Shaping a minibinder for a FabZ family dehydratase

The surface the binder covers combines an exposed strand edge, a neighbouring helix rich in nonpolar side chains, and the loops around them. It belongs to a 3-hydroxyacyl-ACP dehydratase of the FabZ family from Pseudoteredinibacter. Every structure and binding verdict here comes from computation, not experiment.

Target sequence: MNTLFPTILNSTSESNSVSLHLDISSELAHFDGHFPEHAILPGVTQIFWAEHFSRQYLGTTIPDEAFFSHLEAVKFQQLIRPGEQVELTLEYKADKQKLYFQYRNDEQQFSSGRLVFADTPNKAMSDV

Starting binder, 63 residues: QFDFEFELEFTEEELEALRRARERNDGYFVRVFKRAIQRAIEKNAGRRYSPRELERAFHQLVF

Each round mutates the binder and compares the result with the best design so far. Mutations arrive in groups, so their individual effects remain inferences.

1. Does the binder attach better with arginine in place of Glu9 and tyrosine in place of Arg19? No, it is predicted to attach about as before. Arg9 settles against the target's His70, and Tyr19 keeps target Phe67 while reaching Thr120. The binder's Arg22, however, loses its salt bridge to target Glu51, perhaps offsetting these gains. The starting design stays.

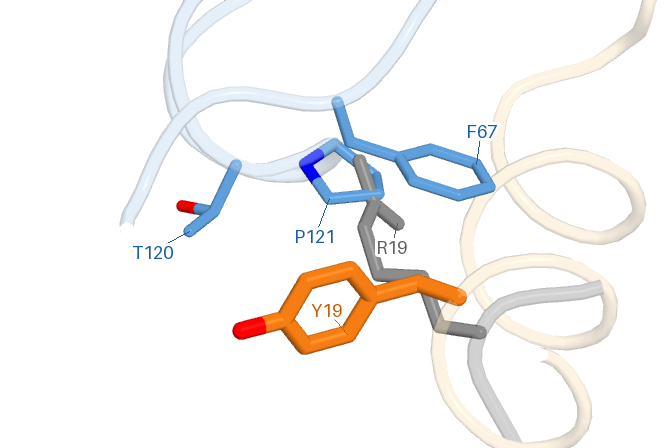
Tyrosine in place of Arg19 beside target Phe67, Thr120 and Pro121, with the old side chain gray, the new one orange and target residues blue. Dashes in these pictures mark polar contacts in a single prediction; the text goes by what most predictions agree on, which may be fewer bonds.

2. Do isoleucine in place of Asp3, lysine in place of Arg22 and leucine in place of Phe33 weaken or strengthen the association? They strengthen it in the prediction, and all are kept. Ile3 rests on target Gln77, which aspartate only grazes, and Lys22 preserves the salt bridge to Glu51. Leu33 holds target Val44 and Ile47 but gives up Phe68 and Leu71. The binder's Phe6 now reaches that leucine and its Phe4 forms a backbone hydrogen bond with target Phe76, suggesting a better-seated strand.

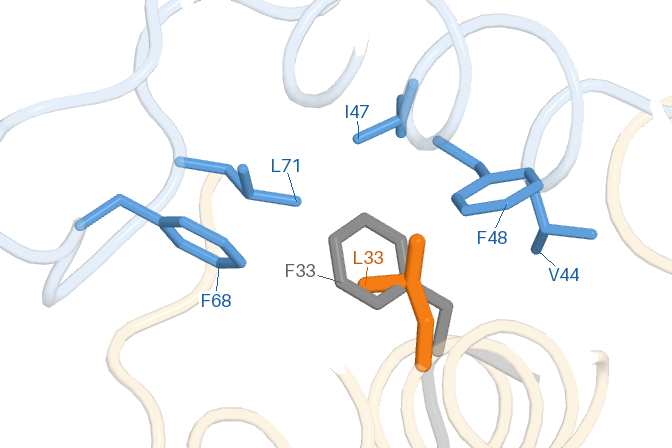
Leucine in place of Phe33, with target Val44, Ile47, Phe48, Phe68 and Leu71.

3. Is affinity lost or gained with tyrosine in place of His59 and methionine in place of Gln60? Predicted affinity rises, and both mutations carry forward. From the binder's third helix, Tyr59 lies against target Ile40 and hydrogen-bonds to the backbone of His38, where histidine offers little contact. Met60 retains the backbone bond to target Gly43 and spreads over Phe76, Gln77 and Leu79, a largely nonpolar patch that plausibly suits it better than glutamine.

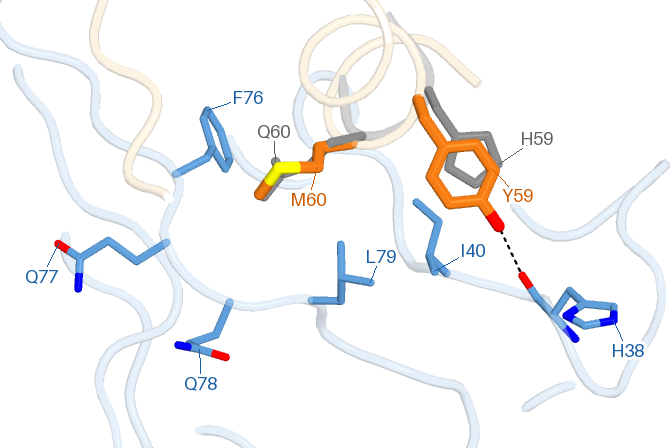
Methionine in place of Gln60 and tyrosine in place of His59, with target His38, Ile40, Phe76, Gln77 and Leu79.

4. Do methionine in place of Ile3 and glutamine in place of Glu12 improve attachment? No, modelled binding is much the same, so neither is adopted. Met3 adds target Lys75 to the existing contact with Gln77, to no evident benefit. Position 12, in the first helix, has no lasting contact either way.

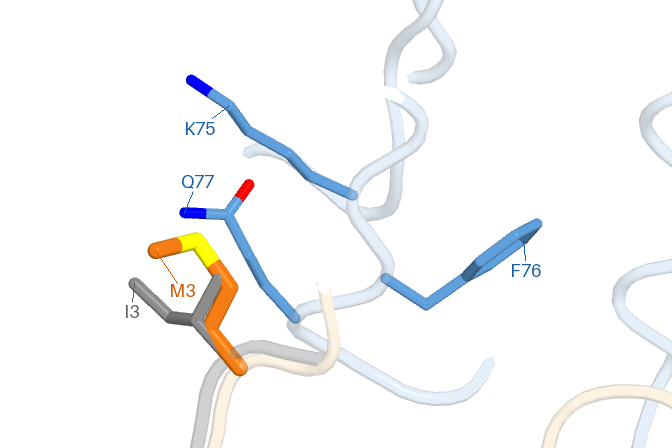
Methionine in place of Ile3, with target Lys75, Phe76 and Gln77.

5. Is the association weaker or stronger with lysine in place of Phe10, valine in place of Leu15 and alanine in place of Val30? It is predicted to be far weaker, and the set is dropped. The original residues cover the target's strand from Phe67 to Leu71 and its helix at Val44 and Phe48. Removing so much nonpolar bulk may undermine docking, but the variant cannot be placed reliably, so its contacts are unknown.

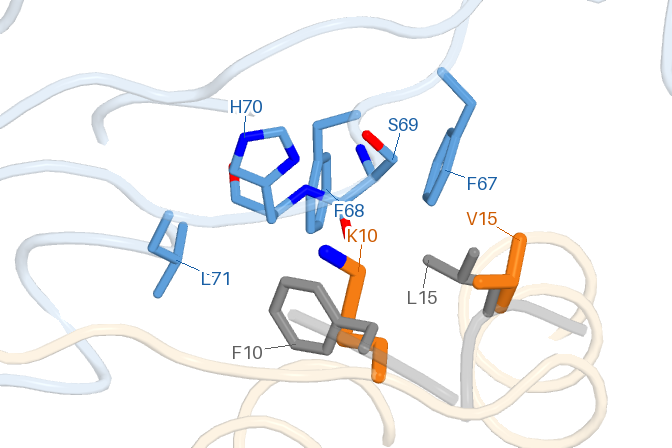
Lysine in place of Phe10 and valine in place of Leu15, laid onto the earlier design's pose beside target Phe67 to Leu71.

6. Does affinity fall or rise with proline in place of Phe10, arginine in place of Gln38 and valine in place of Leu61? Neither, by the prediction, and the best design so far stands. Pro10 keeps target Ser69 and His70 while losing Phe68, Leu71 and a backbone bond to Ser69, which proline has no amide hydrogen to donate. Val61 reproduces leucine's backbone bonds to target Gly43 and Val44 and its contact with Phe76. Position 38 stays clear of the target.

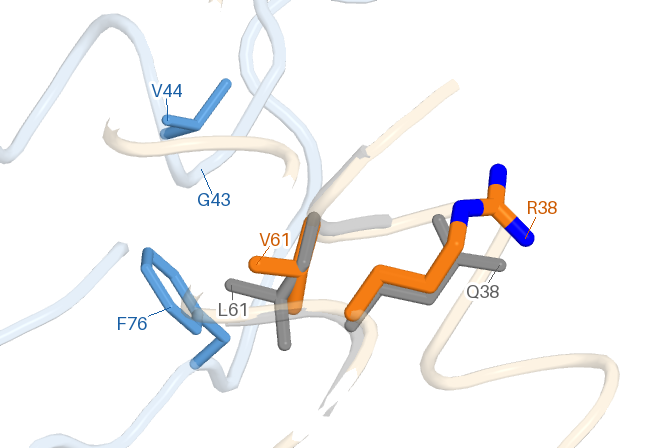
Valine in place of Leu61 and arginine in place of Gln38, with target Gly43, Val44 and Phe76.

7. Will the binder hold better with glutamine in place of Glu7, phenylalanine in place of Lys22 and isoleucine in place of Leu61? No, it is expected to hold far less well, and none is kept. Position 7 remains marginal, and Ile61 matches leucine's contacts. Phe22 leans on target Glu51, His52, Arg55 and Phe67 but cannot form the salt bridge. A nonpolar ring among charged groups is the likeliest culprit.

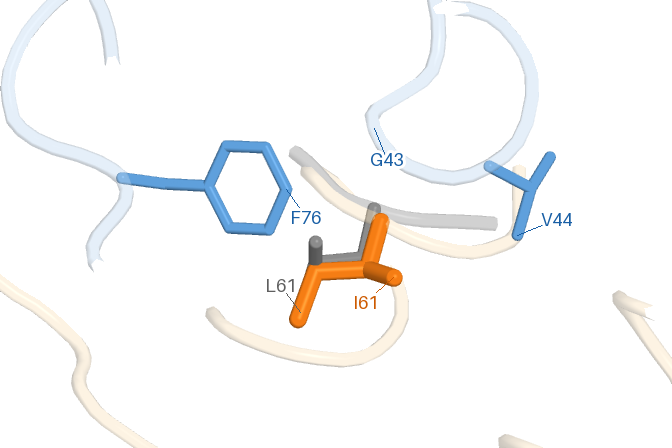
Isoleucine in place of Leu61, with target Gly43, Val44 and Phe76.

8. What do glutamine in place of Phe2, phenylalanine in place of Lys34 and tyrosine in place of Met60 do to the association? They weaken it in the model and are discarded. Position 2 loses a faint contact, while Phe34 meets target Val44 just as lysine does. Tyr60 gains a hydrogen bond to the backbone of target Gln77, but the binder's Tyr59 and Phe63 lose theirs to His38 and His34. The bulkier ring may displace its neighbours.

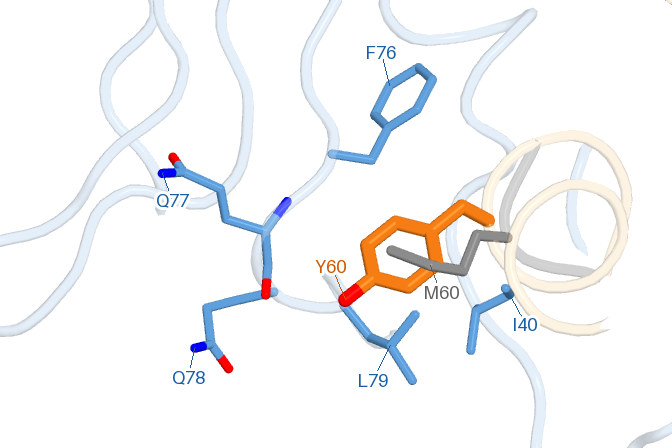
Tyrosine in place of Met60, with target Ile40 and Phe76 to Leu79.

9. Does the binder lose or gain affinity with leucine in place of Gly27, valine in place of Ile37 and valine in place of Leu61? It gains predicted affinity, making this the best design so far. The valines keep their predecessors' contacts around target Gly43, Val44 and Phe76. Leu27, in the second helix, reaches target Leu4, which glycine does not, and the adjacent Asp26 now meets target Phe5 and Phe48. This wider footprint may explain the gain.

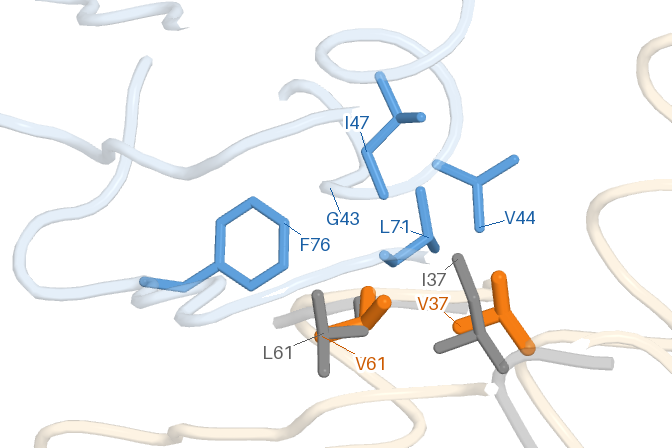
Valines in place of Leu61 and Ile37, with target Gly43, Val44, Ile47, Leu71 and Phe76.

10. Is attachment better with glutamine in place of Phe4, leucine in place of Lys34 and aspartate in place of Val61? No, it is computed to be far poorer, and the mutations are dropped. Leu34 still touches target Val44, but Gln4 loses the backbone bond to Phe76, and Asp61 those to Gly43 and Val44. The binder's Tyr59 and Met60 lose hydrogen bonds too. A charge is probably costly to bury at this nonpolar site.

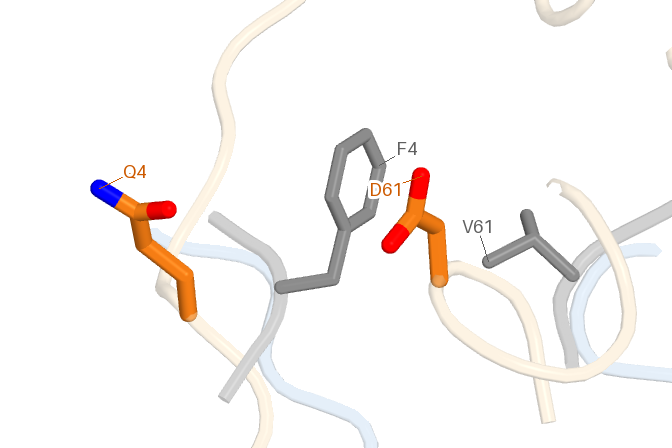
Aspartate in place of Val61 and glutamine in place of Phe4, with the old binder laid onto the new pose and no target residue near enough to draw.

11. Do isoleucine in place of Phe6, methionine in place of Arg19 and glutamate in place of Lys22 loosen or tighten the association? They are predicted to loosen it and are not retained. Ile6 keeps the strand's backbone bond to target Val74 but no longer packs against that residue or Leu71. Met19 still covers target Phe67. Glu22 pairs with target Arg55 yet sits near the negative Glu51, apparently a poor trade.

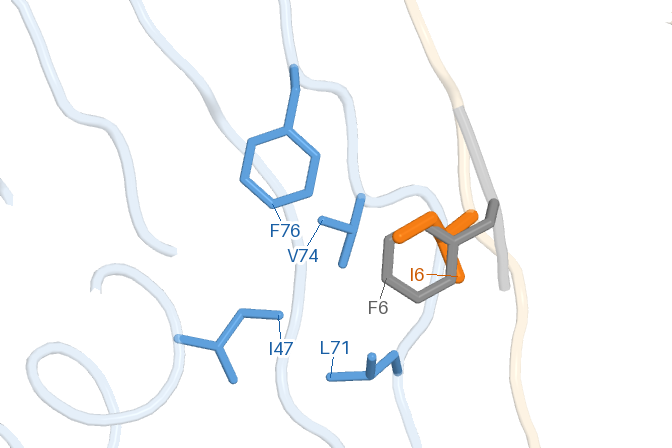
Isoleucine in place of Phe6, with target Ile47, Leu71, Val74 and Phe76.

12. How does affinity respond to leucine in place of Phe6, serine in place of Glu9, and asparagines in place of Lys22 and Val61? Modelled affinity falls sharply, so nothing carries forward. Leu6 misses target Phe76, Ser9 only skims His70, and Asn22 gives up the salt bridge to Glu51. Asn61 loses the bonds to target Gly43 and Val44, hinting that even an uncharged polar group suits that site badly.

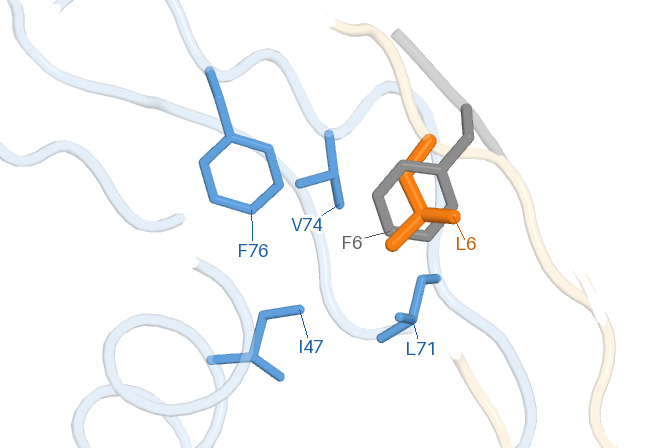
Leucine in place of Phe6, with target Ile47, Leu71, Val74 and Phe76.

13. Does the binder attach better with methionine in place of Arg19, methionine in place of Val61 and histidine in place of Phe63? No, predicted attachment is about level, and the design stays unchanged. Both methionines preserve the earlier contacts, consistent with position 61 accepting several nonpolar shapes. The terminal His63 adds hydrogen bonds to target His34 and touches Ile40, without a net advantage.

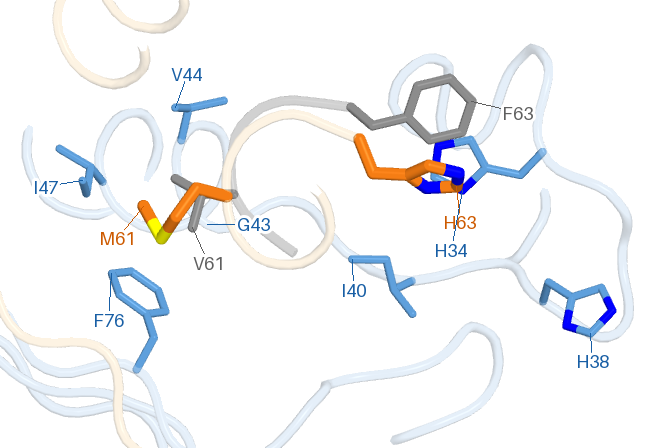
Methionine in place of Val61 and histidine in place of Phe63, with target His34, Ile40, Gly43, Val44 and Phe76.

14. Is the association weakened or strengthened by leucine in place of Phe4, phenylalanine in place of Leu18 and tyrosine in place of Phe63? The prediction is that it weakens, and the set is left behind. Leu4 adds packing against target Phe76, and Tyr63 hydrogen-bonds to His34 and the backbone of Phe35. But Phe18 loses leucine's fit against target Phe67 and Phe68, and the binder's Leu15 and Arg19 lose contacts too, as though the ring unseats the first helix.

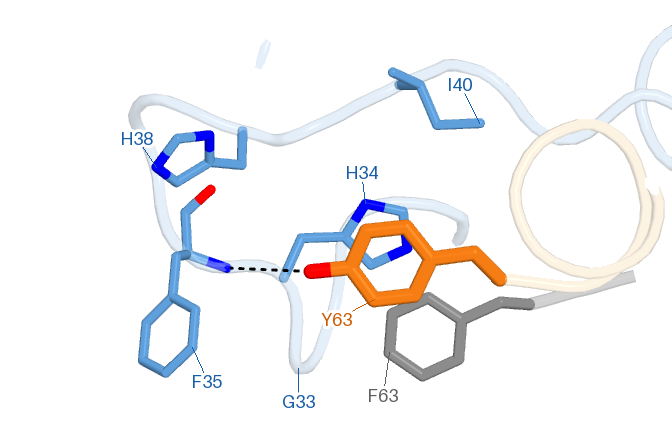
Tyrosine in place of Phe63, with target Gly33, His34, Phe35, His38 and Ile40.

15. Is affinity lost or gained with tyrosine in place of Phe2, serine in place of Ile3 and lysine in place of Glu9? Predicted affinity is lost, and these are dropped. Tyr2 stays peripheral, and Lys9 touches target His70 as glutamate does. The clearest difference is that small, polar Ser3 hardly reaches target Gln77, which isoleucine covers.

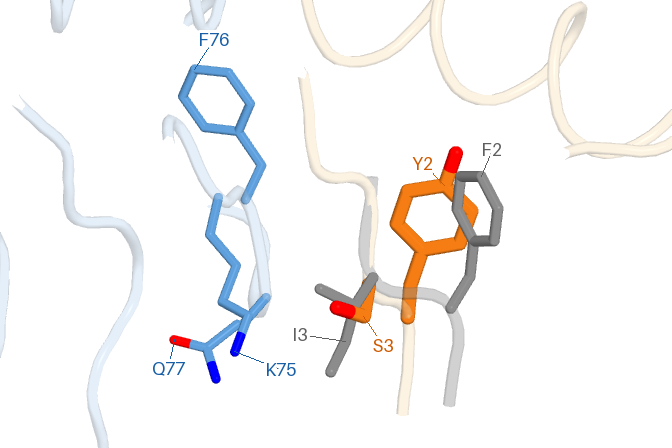
Tyrosine in place of Phe2 and serine in place of Ile3, with target Lys75, Phe76 and Gln77.

16. Do tyrosine in place of Phe10, phenylalanine in place of Leu33 and leucine in place of Phe63 help the binder attach? No, expected attachment is much worse, and none is adopted. The replaced residues touch the target's strand around His70, its helix around Ile47 and its loop at His34, respectively. No trustworthy arrangement emerges for the variant, so contacts cannot explain the result.

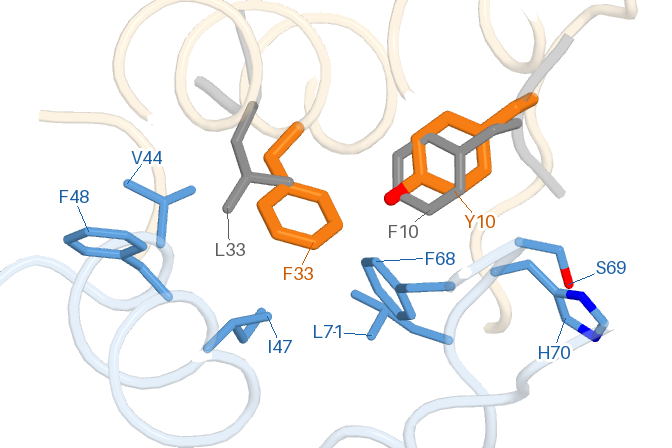
Tyrosine in place of Phe10 and phenylalanine in place of Leu33, with target Val44, Ile47, Phe48 and Phe68 to Leu71.

17. Does the association weaken or strengthen with tyrosine in place of Phe4, proline in place of Phe10, alanine in place of Glu16 and phenylalanine in place of Val30? It strengthens in the model, and all are kept. Tyr4 preserves the backbone bond to target Phe76, Pro10 again narrows its contacts to Ser69 and His70, and position 16 makes none. Where valine touches only target Phe48, Phe30 also spans His30, Val44 and Thr45. Fuller cover of this helical face is the most plausible source of the gain.

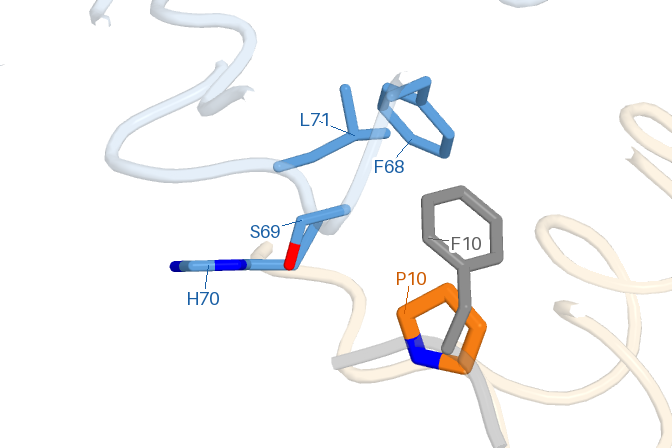
Proline in place of Phe10, with target Phe68, Ser69, His70 and Leu71.

18. Does affinity drop or climb with leucine in place of Gln1 and lysine in place of Phe63? It drops steeply in the prediction, and both are discarded. Leu1 gains contact with target Gln78, but Lys63 loses both the packing and the backbone hydrogen bond at His34. A flexible, charged chain seems a poor substitute for a ring there.

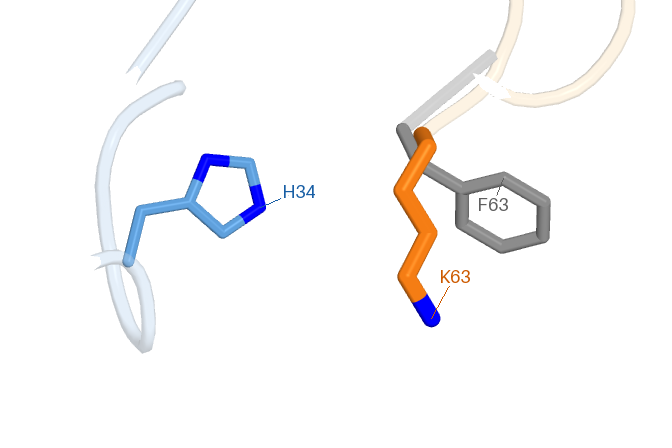
Lysine in place of Phe63, beside target His34.

The best design overall comes from round 17 and accumulates the mutations of rounds 2, 3, 9 and 17. It is predicted to bind far better than the start, with a confidently modelled interface.

Final sequence: QFIYEFELEPTEEELAALRRAKERNDLYFFRVLKRAVQRAIEKNAGRRYSPRELERAFYMVVF

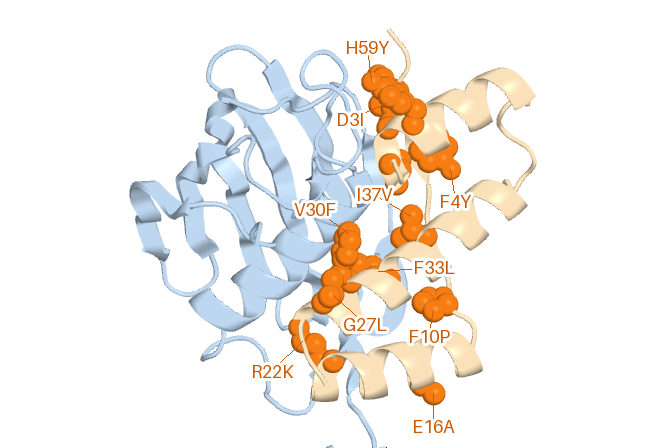
The final complex, with the target pale blue, the binder pale orange and side chains that differ from the start as orange spheres.

The predictions favor a binder that pairs its backbone with the target's Leu71, Val74 and Phe76, through binder positions 8, 6 and 4, with phenylalanine at 6 and a sizeable nonpolar residue at 3. Against the target's helix at Val44 and Phe48, they favor Phe30 and Leu33, with Leu27 extending to target Leu4. The first helix does best with Leu18 on target Phe67 and Phe68 and a positive residue at 22 facing Glu51. At the far end, the favored arrangement is Tyr59 bonding to target His38, Met60 on Phe76 and Leu79, a nonpolar residue at 61 beside Gly43 and Val44, and phenylalanine or histidine at 63 on His34.

Judging from mutations made in groups, the things to avoid are polar or charged residues at binder position 61, replacing the positive charge at 22, smaller side chains at 3 and 6, aromatic rings at 18 and 60, and lysine at 63. Added contacts alone do not reliably improve predicted binding, especially when they cost the binder's existing hold on these sites.